# A nanobody against a Variovorax DUF2591 protein

The target, a DUF2591 domain-containing protein from Variovorax: MRVSEVNGAELDYWVARALGMMPTILRPQGRPSCFVIPAKREAFSFAPSSMWSDGGPIIDRERISFRWDGFGATRWCIAVKQGFRTVEANGETLLVAAMRAVVIDQFGDLELHPVKLPREGSY

The starting nanobody: EVQLVESGGGLVQAGESLRLSCAASGSIAGAIAVGWYRQPPGKQREGVAAINSRGIIDYAESVKGRFAISKANAKNTVYLQMNSLRPEDTAVYYCKVRFDVVAYWGQGTQVTVSS

This is the structural model for those sequences.
């Protein structure tokens, strides 16, 4: 699975991995969600690809830039992360594009191993 | 790599119609977006019509109701039906197809609308 195809809880998981966090995916209400387990604390929800409160600080810290391609309702977001190499990633939303850029910067645009999803209600 | 070749341009009178075709050298089924852009004489290139991978279609305000974009994935072809043409529609029309972060452009086809 290429990074450009990853979304939702799987994308959030790989963002956490890229940032050195300890993520897991749970299904407390049947829908996969990414949680992060800090040392000696309870896991907390982590959804940087859909929640601005999680994604905004990452965008700011990583100094992610954006450009839009296309027009009107068909507009597509390209996130640009400057570093040792320039990384570009696409997404339908600003957060998705930015989080994909974070993952590509750390791991490259390689096929990621699928994250095994737990059974519904797992912790 | 995908190559795009536009056809169907030409000289027409105001009020007439033209149909542009954009033939791709490879599959466009996986494209994030396909669309038509135009560059009027002495002006910057501007968007005309596009379809994204979710089937959302949009048009420039100046062409709504007159132009219709479509694609035939089985033929790897994008179309632009242009009706009720006006002199201000005179431009070089370009096909664009986007995969991920890479976009491919055609060479352009001239459309000239005389009054």
């Amino acid at each position: 699975m290429r990074v450009s195809e990853v979304n939702g809880a799987e994308l959030d998981y790989w963002v956490a991995r890229a940032l050195g966090m300890m993520p897991t995916i749970l299904r407390p209400q049947g829908r996969p969600s990414c949680f992060v387990i800090p040392a000696k604390r309870e896991a907390f929800s982590f959804a940087p690809s859909s929640m601005w409160s999680d994604g905004g600080p990452i965008i700011d810290r990583e100094r992610i830039s954006f450009r839009w391609d296309g027009f009107g309702a068909t507009r597509w977001c390209i996130a640009v992360k400057q570093g040792f190499r320039t990384v570009e990633a696409n997404g339908e939303t600003l957060l998705v594009a930015a989080m994909r850029a974070v993952v590509i910067d750390q791991f490259g645009d390689l096929e990621l191993h699928p994250v095994k999803l737990p059974r519904e209600g797992s912790y | 790599e995908v190559q795009l070749v536009e056809s169907g341009g030409g000289l027409v009178q105001a009020g007439e119609s033209l149909r542009l075709s954009c033939a791709a050298s490879g599959s466009i089924a996986g494209a994030i977006a396909v669309g038509w852009y135009r560059q009027p004489p002495g002006k910057q290139r501007e968007g005309v019509a596009a379809i994204n991978s979710r089937g959302i279609i949009d048009y420039a305000e100046s062409v709504k109701g007159r132009f219709a974009i479509s694609k035939a994935n089985a033929k790897n072809t994008v179309y632009l039906q242009m009706n009720s043409l006006r002199p201000e529609d005179t431009a070089v029309y370009y096909c664009k197809v986007r995969f991920d972060v890479v976009a491919y452009w055609g060479q352009g086809t001239q459309v000239t609308v005389s009054s």

The site combines a target loop, Gly70 to Arg75, with strands carrying Asp69, Trp76, Glu88 and Asn90. Numbering is sequential along each chain, with no antibody scheme. Every structure and change in binding here is computed, not measured. Each variant builds on the working design, the best so far, initially the starting nanobody.

## Where CDR2 and CDR3 meet the target

Problem: Tell me if phenylalanine in place of Asp58 compromises binding.

Solution: Yes, predicted binding is compromised. Asp58 hydrogen-bonds to the backbone of target Ala73. A phenyl ring cannot make that bond, which may be why the variant finds no reliable pose.

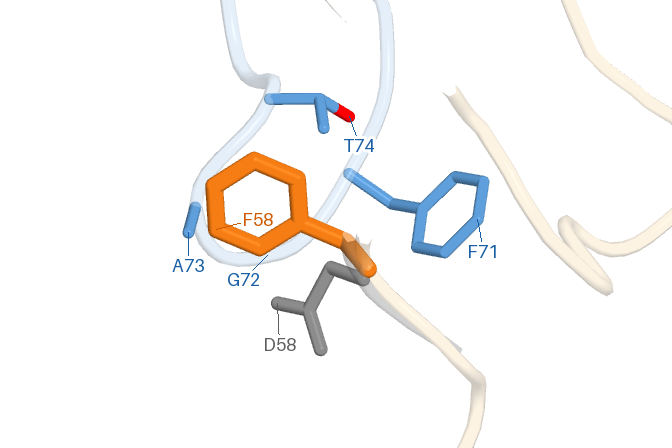
Phenylalanine (orange) in place of Asp58 (gray), overlaid on the earlier pose, with target Phe71 to Thr74 in blue. The close-ups each come from a single predicted structure, whose polar contacts are dashed; only those that persist from model to model count as bonds in the text.

Problem: Do histidines in place of both Arg54 and Asp100 leave affinity intact?

Solution: No, predicted affinity drops. Arg54 forms a salt bridge with target Glu92, and Asp100 hydrogen-bonds to target Asn90. The histidines cannot be placed with confidence, and this pair does not separate their effects.

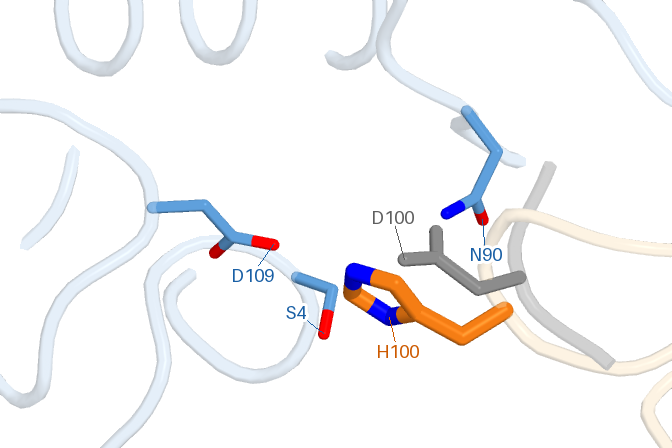
Histidine in place of Asp100, overlaid on the earlier pose, with target Ser4, Asn90 and Asp109.

Problem: Tell me what proline in place of Ala50, with lysine in place of Arg54, does to affinity.

Solution: Lowers it, by prediction, leaving the pose uncertain. Ala50 rests against target Phe71 and Thr74. Proline might distort the backbone there, or lysine might pair less well with target Glu92.

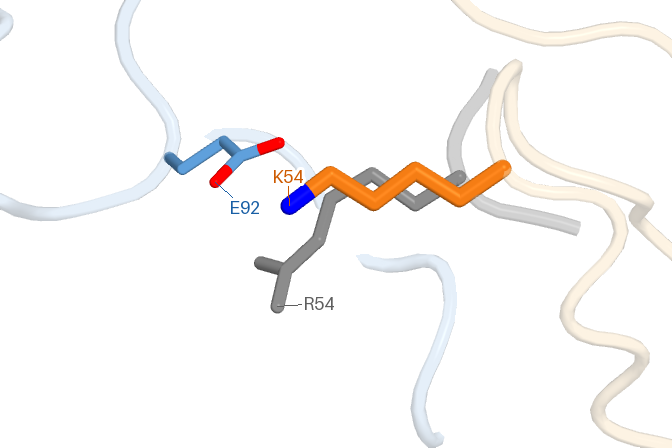
Lysine in place of Arg54, overlaid on the earlier pose, with target Glu92.

Problem: Tell me if leucine in place of Asn52, with glutamate in place of Asp100, compromises binding.

Solution: Yes, modelled binding suffers, and no clear pose emerges. Leucine removes a polar amide beside target Thr74, while glutamate lengthens an acid already near target Asp109. Either mutation could be responsible.

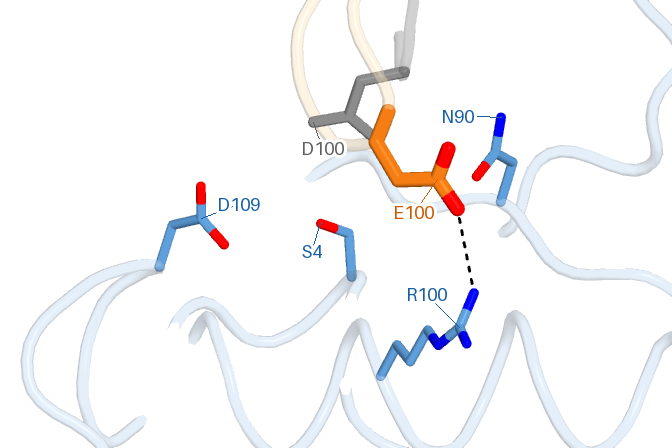
Glutamate in place of Asp100, with target Ser4, Asn90, Arg100 and Asp109.

Problem: Does histidine in place of Arg54, alone, leave affinity intact?

Solution: No, computed affinity drops, and the docking becomes doubtful. Shorter and mostly neutral, histidine probably cannot reproduce arginine's salt bridge to target Glu92.

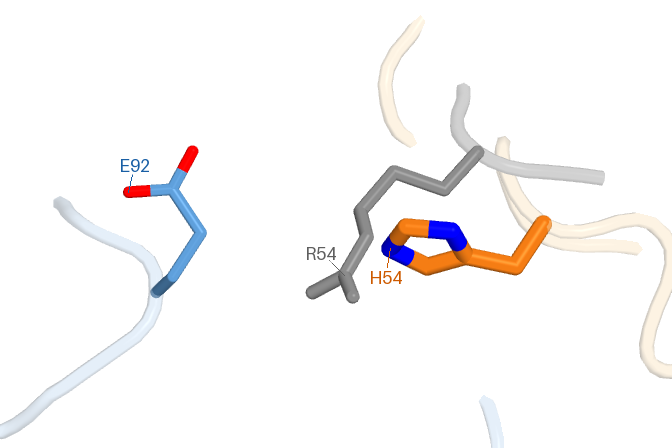
Histidine in place of Arg54, with target Glu92.

Problem: Tell me what glutamine in place of Asp58 does to affinity.

Solution: Lowers it in the prediction, with no dependable pose. Since glutamine can hydrogen-bond, the backbone of target Ala73 seems to prefer aspartate's shorter reach or its charge.

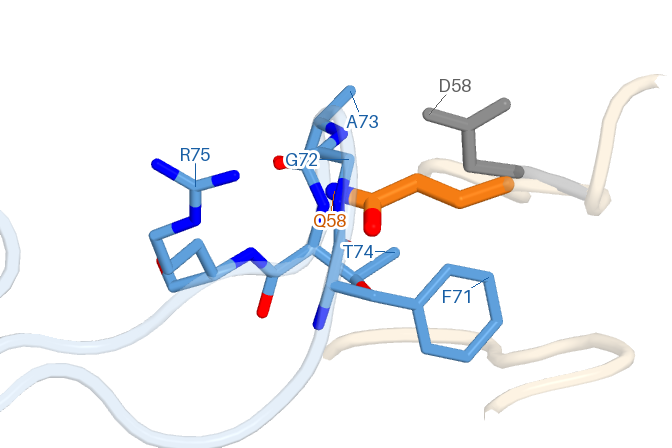
Glutamine in place of Asp58, overlaid on the earlier pose, with target Phe71 to Arg75.

## Along the target's Phe71 loop

Problem: Tell me if valine in place of Tyr59 compromises binding.

Solution: No, predicted binding is essentially intact. Tyr59 only grazes target Phe71, and valine makes no lasting contact, so little appears lost. Without a gain, the mutation is not kept.

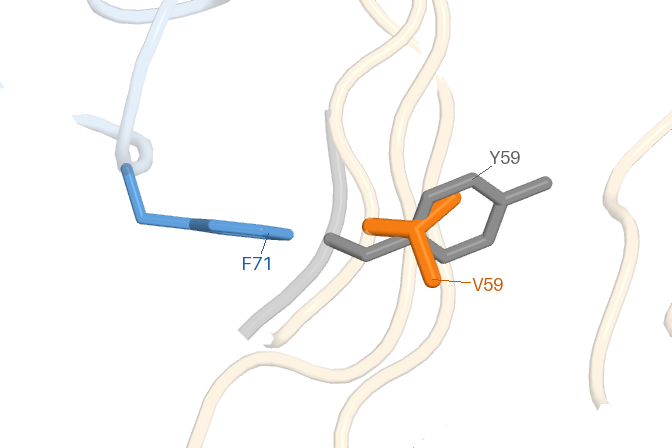
Valine in place of Tyr59, with target Phe71.

Problem: Does arginine in place of Tyr59 leave affinity intact?

Solution: Yes, computed affinity is about the same. Arginine also just brushes target Phe71, suggesting a peripheral position that tolerates varied chemistry. Tyrosine stays.

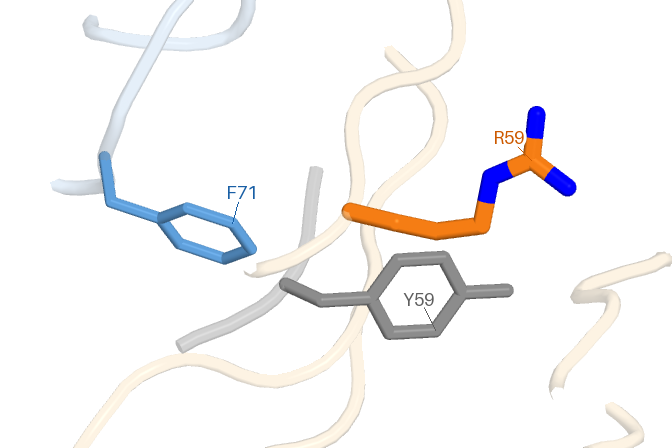
Arginine in place of Tyr59, with target Phe71.

Problem: Tell me what tyrosine in place of Ala50 does to affinity.

Solution: It lowers predicted affinity, and the pose is unresolved. Alanine's methyl already meets target Phe71 and Thr74, probably leaving no room for a ring.

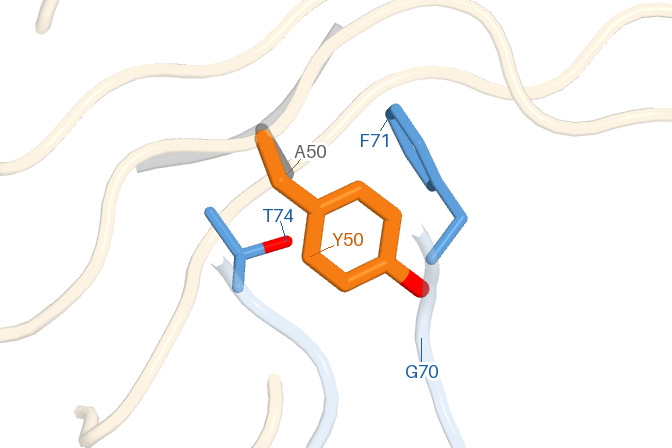
Tyrosine in place of Ala50, overlaid on the earlier pose, with target Gly70, Phe71 and Thr74.

Problem: Tell me if valine in place of Ile56 compromises binding.

Solution: No, modelled binding holds about level. Both side chains skim target Ala73 and Thr74, so isoleucine's extra carbon apparently adds little. The working design is unchanged.

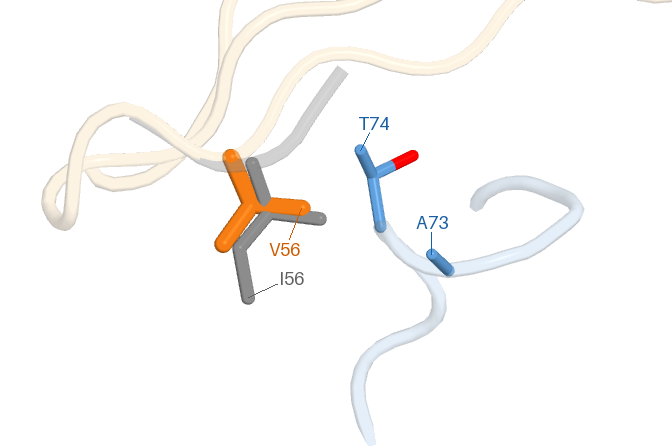
Valine in place of Ile56, with target Ala73 and Thr74.

## The CDRs across the target's strands and loop

Problem: Does leucine in place of Asp100 leave affinity intact?

Solution: No, predicted affinity drops, with no trustworthy pose. Leucine removes both the hydrogen bond to target Asn90 and the like charge near target Asp109. Its greasy bulk may fit poorly, but the contacts do not settle the cause.

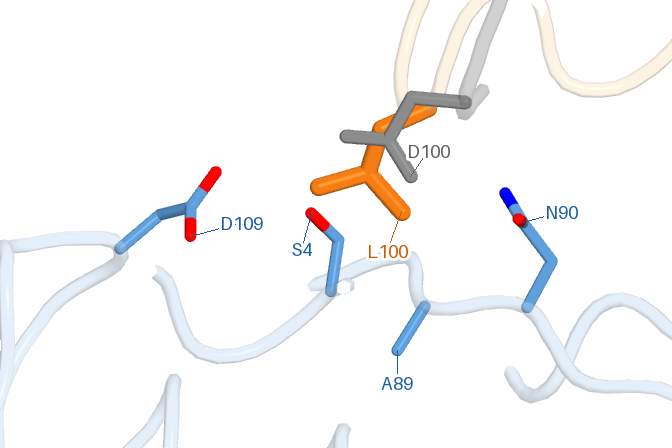
Leucine in place of Asp100, with target Ser4, Ala89, Asn90 and Asp109.

Problem: Tell me what serine in place of Asn52 does to affinity.

Solution: Lowers it, as computed, and the nanobody's placement becomes unclear. Serine remains polar but may be too short to lie against target Thr74 as asparagine does.

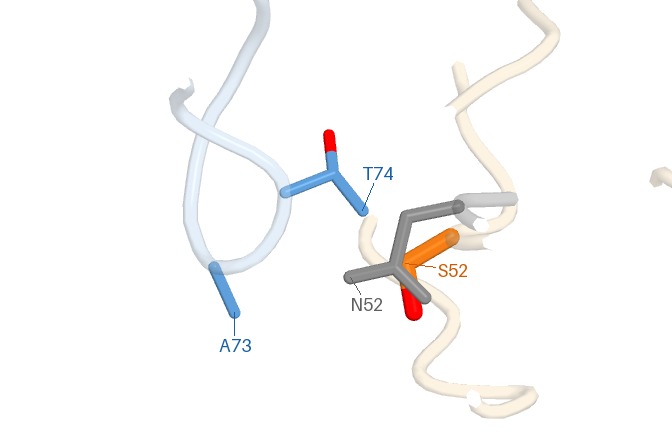
Serine in place of Asn52, with target Ala73 and Thr74.

Problem: Tell me if leucine in place of Ile56, with phenylalanine in place of Val101, compromises binding.

Solution: Yes, binding is expected to weaken, and no convincing pose appears. Ile56 makes only light contact, whereas Val101 sits against target Glu88 and Ala89. Crowding by phenylalanine is plausible, but neither mutation is tested alone.

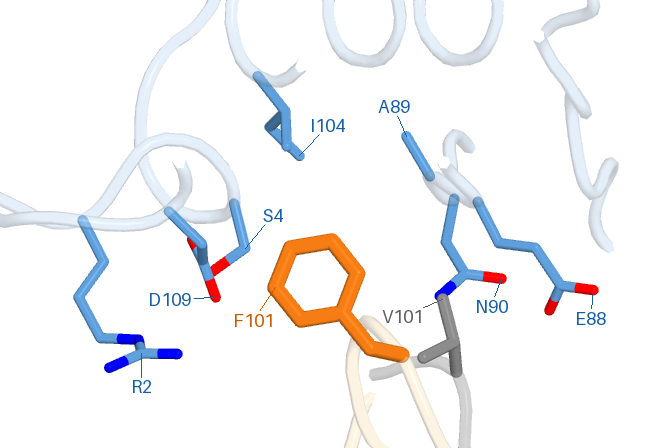
Phenylalanine in place of Val101, with target residues including Glu88, Ala89 and Asn90.

Problem: Does lysine in place of Asn52 leave affinity intact?

Solution: No, modelled affinity falls, and the new contacts are uncertain. Taken with serine, this suggests that the space beside target Thr74 suits a mid-sized, neutral amide.

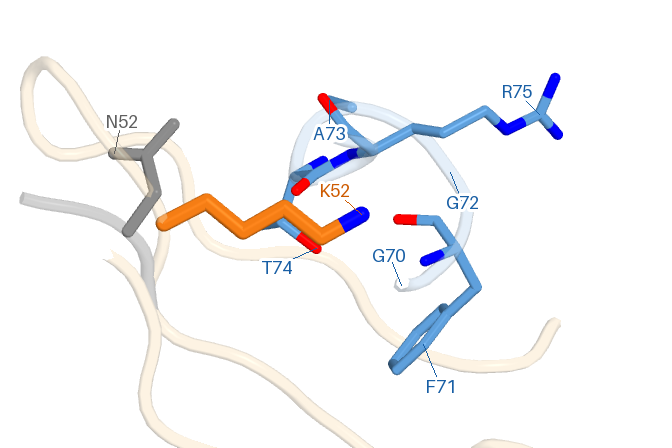
Lysine in place of Asn52, overlaid on the earlier pose, with target Gly70 to Arg75.

Problem: Tell me what glutamate in place of Arg54 does to affinity.

Solution: It lowers predicted affinity, without a settled pose. Reversing the charge probably turns attraction to target Glu92 into repulsion. The starting nanobody remains the working design.

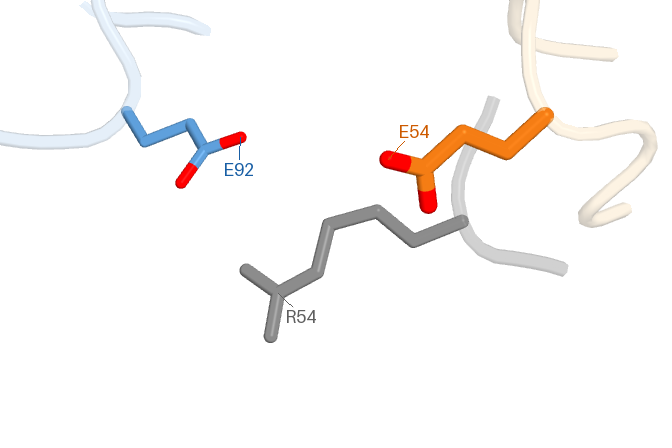
Glutamate in place of Arg54, with target Glu92.

Problem: Tell me if isoleucine in place of Ser53 compromises binding.

Solution: It doesn't; it greatly strengthens predicted binding. Serine has no stable contact, whereas isoleucine presses against target Trp76, and the nanobody's Arg54 now meets that tryptophan too. Covering a broad aromatic surface with a hydrophobic side chain likely explains the gain. The mutation joins the working design.

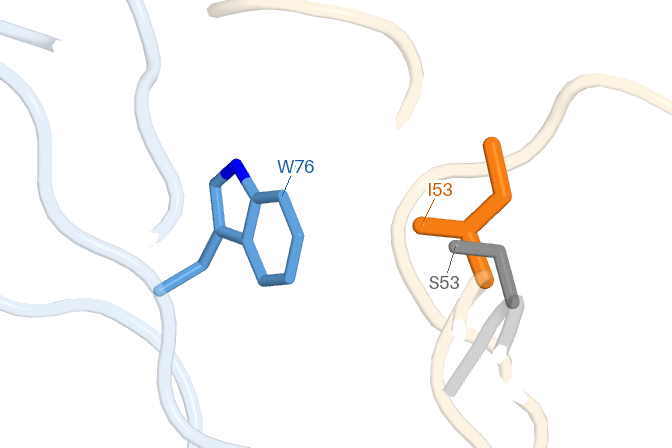
Isoleucine in place of Ser53, with target Trp76.

Problem: Does leucine in place of Ala33, with threonine in place of Ile56, leave affinity intact?

Solution: Predicted affinity actually increases. In CDR1, leucine reaches target Asp69 and Gly70, where alanine makes no steady contact. Threonine keeps the contact Ile56 now has with target Ala73, and the nanobody's Asn52 gains one with target Trp76. Leucine may fill a gap, but neither mutation can take sole credit. Both are carried forward.

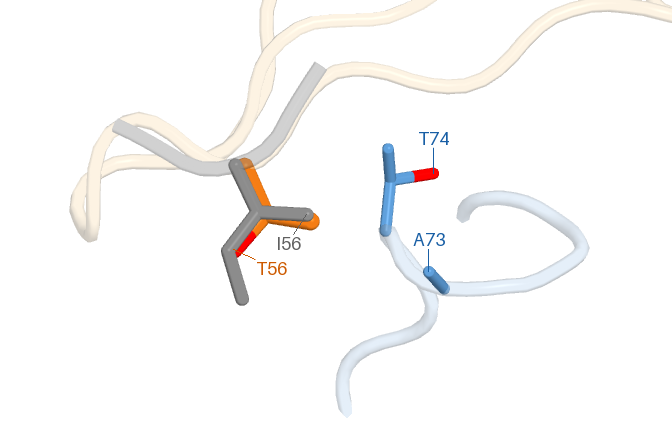
Threonine in place of Ile56, with target Ala73 and Thr74.

Problem: Tell me what glycine in place of Asp100 does to affinity.

Solution: Raises it, by prediction, and the mutation is kept. The hydrogen bond to target Asn90 disappears along with the like charge near target Asp109, and glycine merely brushes target Ile78 and Glu88. The nanobody's Val101 gains a backbone hydrogen bond to target Glu88 while losing its packing against target Ile78 and Ala89. Leucine also removes the charge yet fares worse, so glycine's smallness or flexibility probably lets CDR3 resettle.

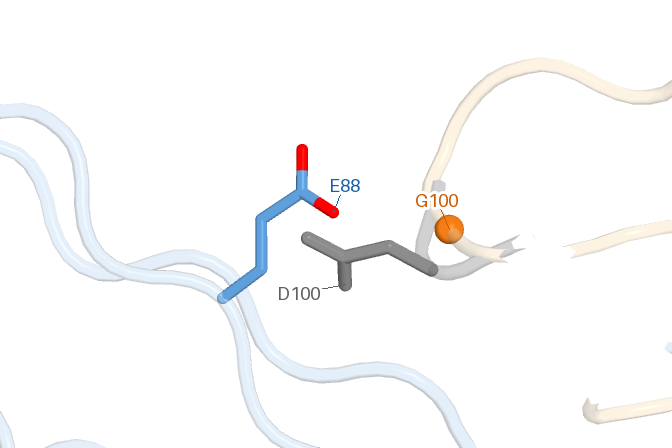
Glycine in place of Asp100, with the old nanobody overlaid on the new pose beside target Glu88.

## The whole interface

The best design carries Leu33, Ile53, Thr56 and Gly100: EVQLVESGGGLVQAGESLRLSCAASGSIAGAILVGWYRQPPGKQREGVAAINIRGTIDYAESVKGRFAISKANAKNTVYLQMNSLRPEDTAVYYCKVRFGVVAYWGQGTQVTVSS

It is predicted to bind far better than the starting nanobody, with moderate confidence in the modelled interface.

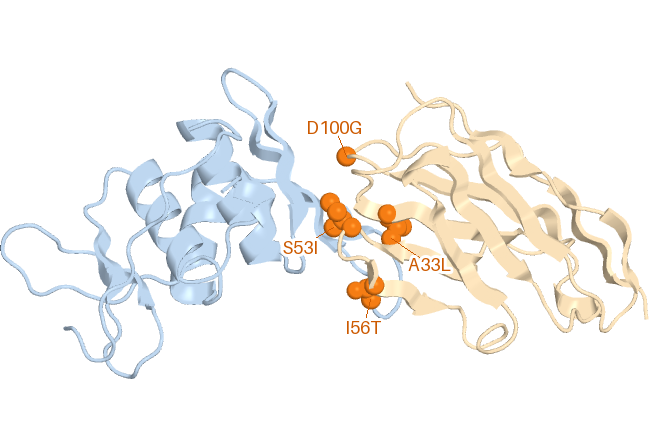
The final complex, with the target pale blue, the nanobody pale orange and side chains differing from the start as orange spheres.

What does this target want? The predictions favor hydrophobic cover for its Trp76, supplied by the nanobody's Ile53 alongside Ile32, Asn52 and Arg54. Arginine outperforms histidine and glutamate at 54 in the starting design, although its salt bridge to target Glu92 is absent from the final interface.

Against the target's loop, they favor a small Ala50, the amide of Asn52 and the short acid of Asp58. The last two hydrogen-bond to the backbones of target Thr74 and Ala73, respectively. The nanobody's Tyr37 meets target Phe71, and its Lys96 and Arg98 form salt bridges with target Asp69, though no variant tests those three. Nearby Leu33 is favored together with Thr56.

In CDR3, the predictions favor glycine at 100, with Val101 against target Glu88. Position 59 tolerates both replacements tried, and 56 accepts valine. The changes to avoid, on this computed evidence, are bulk at 50 or 100, serine or lysine at 52, an acid at 54, and loss of the aspartate at 58.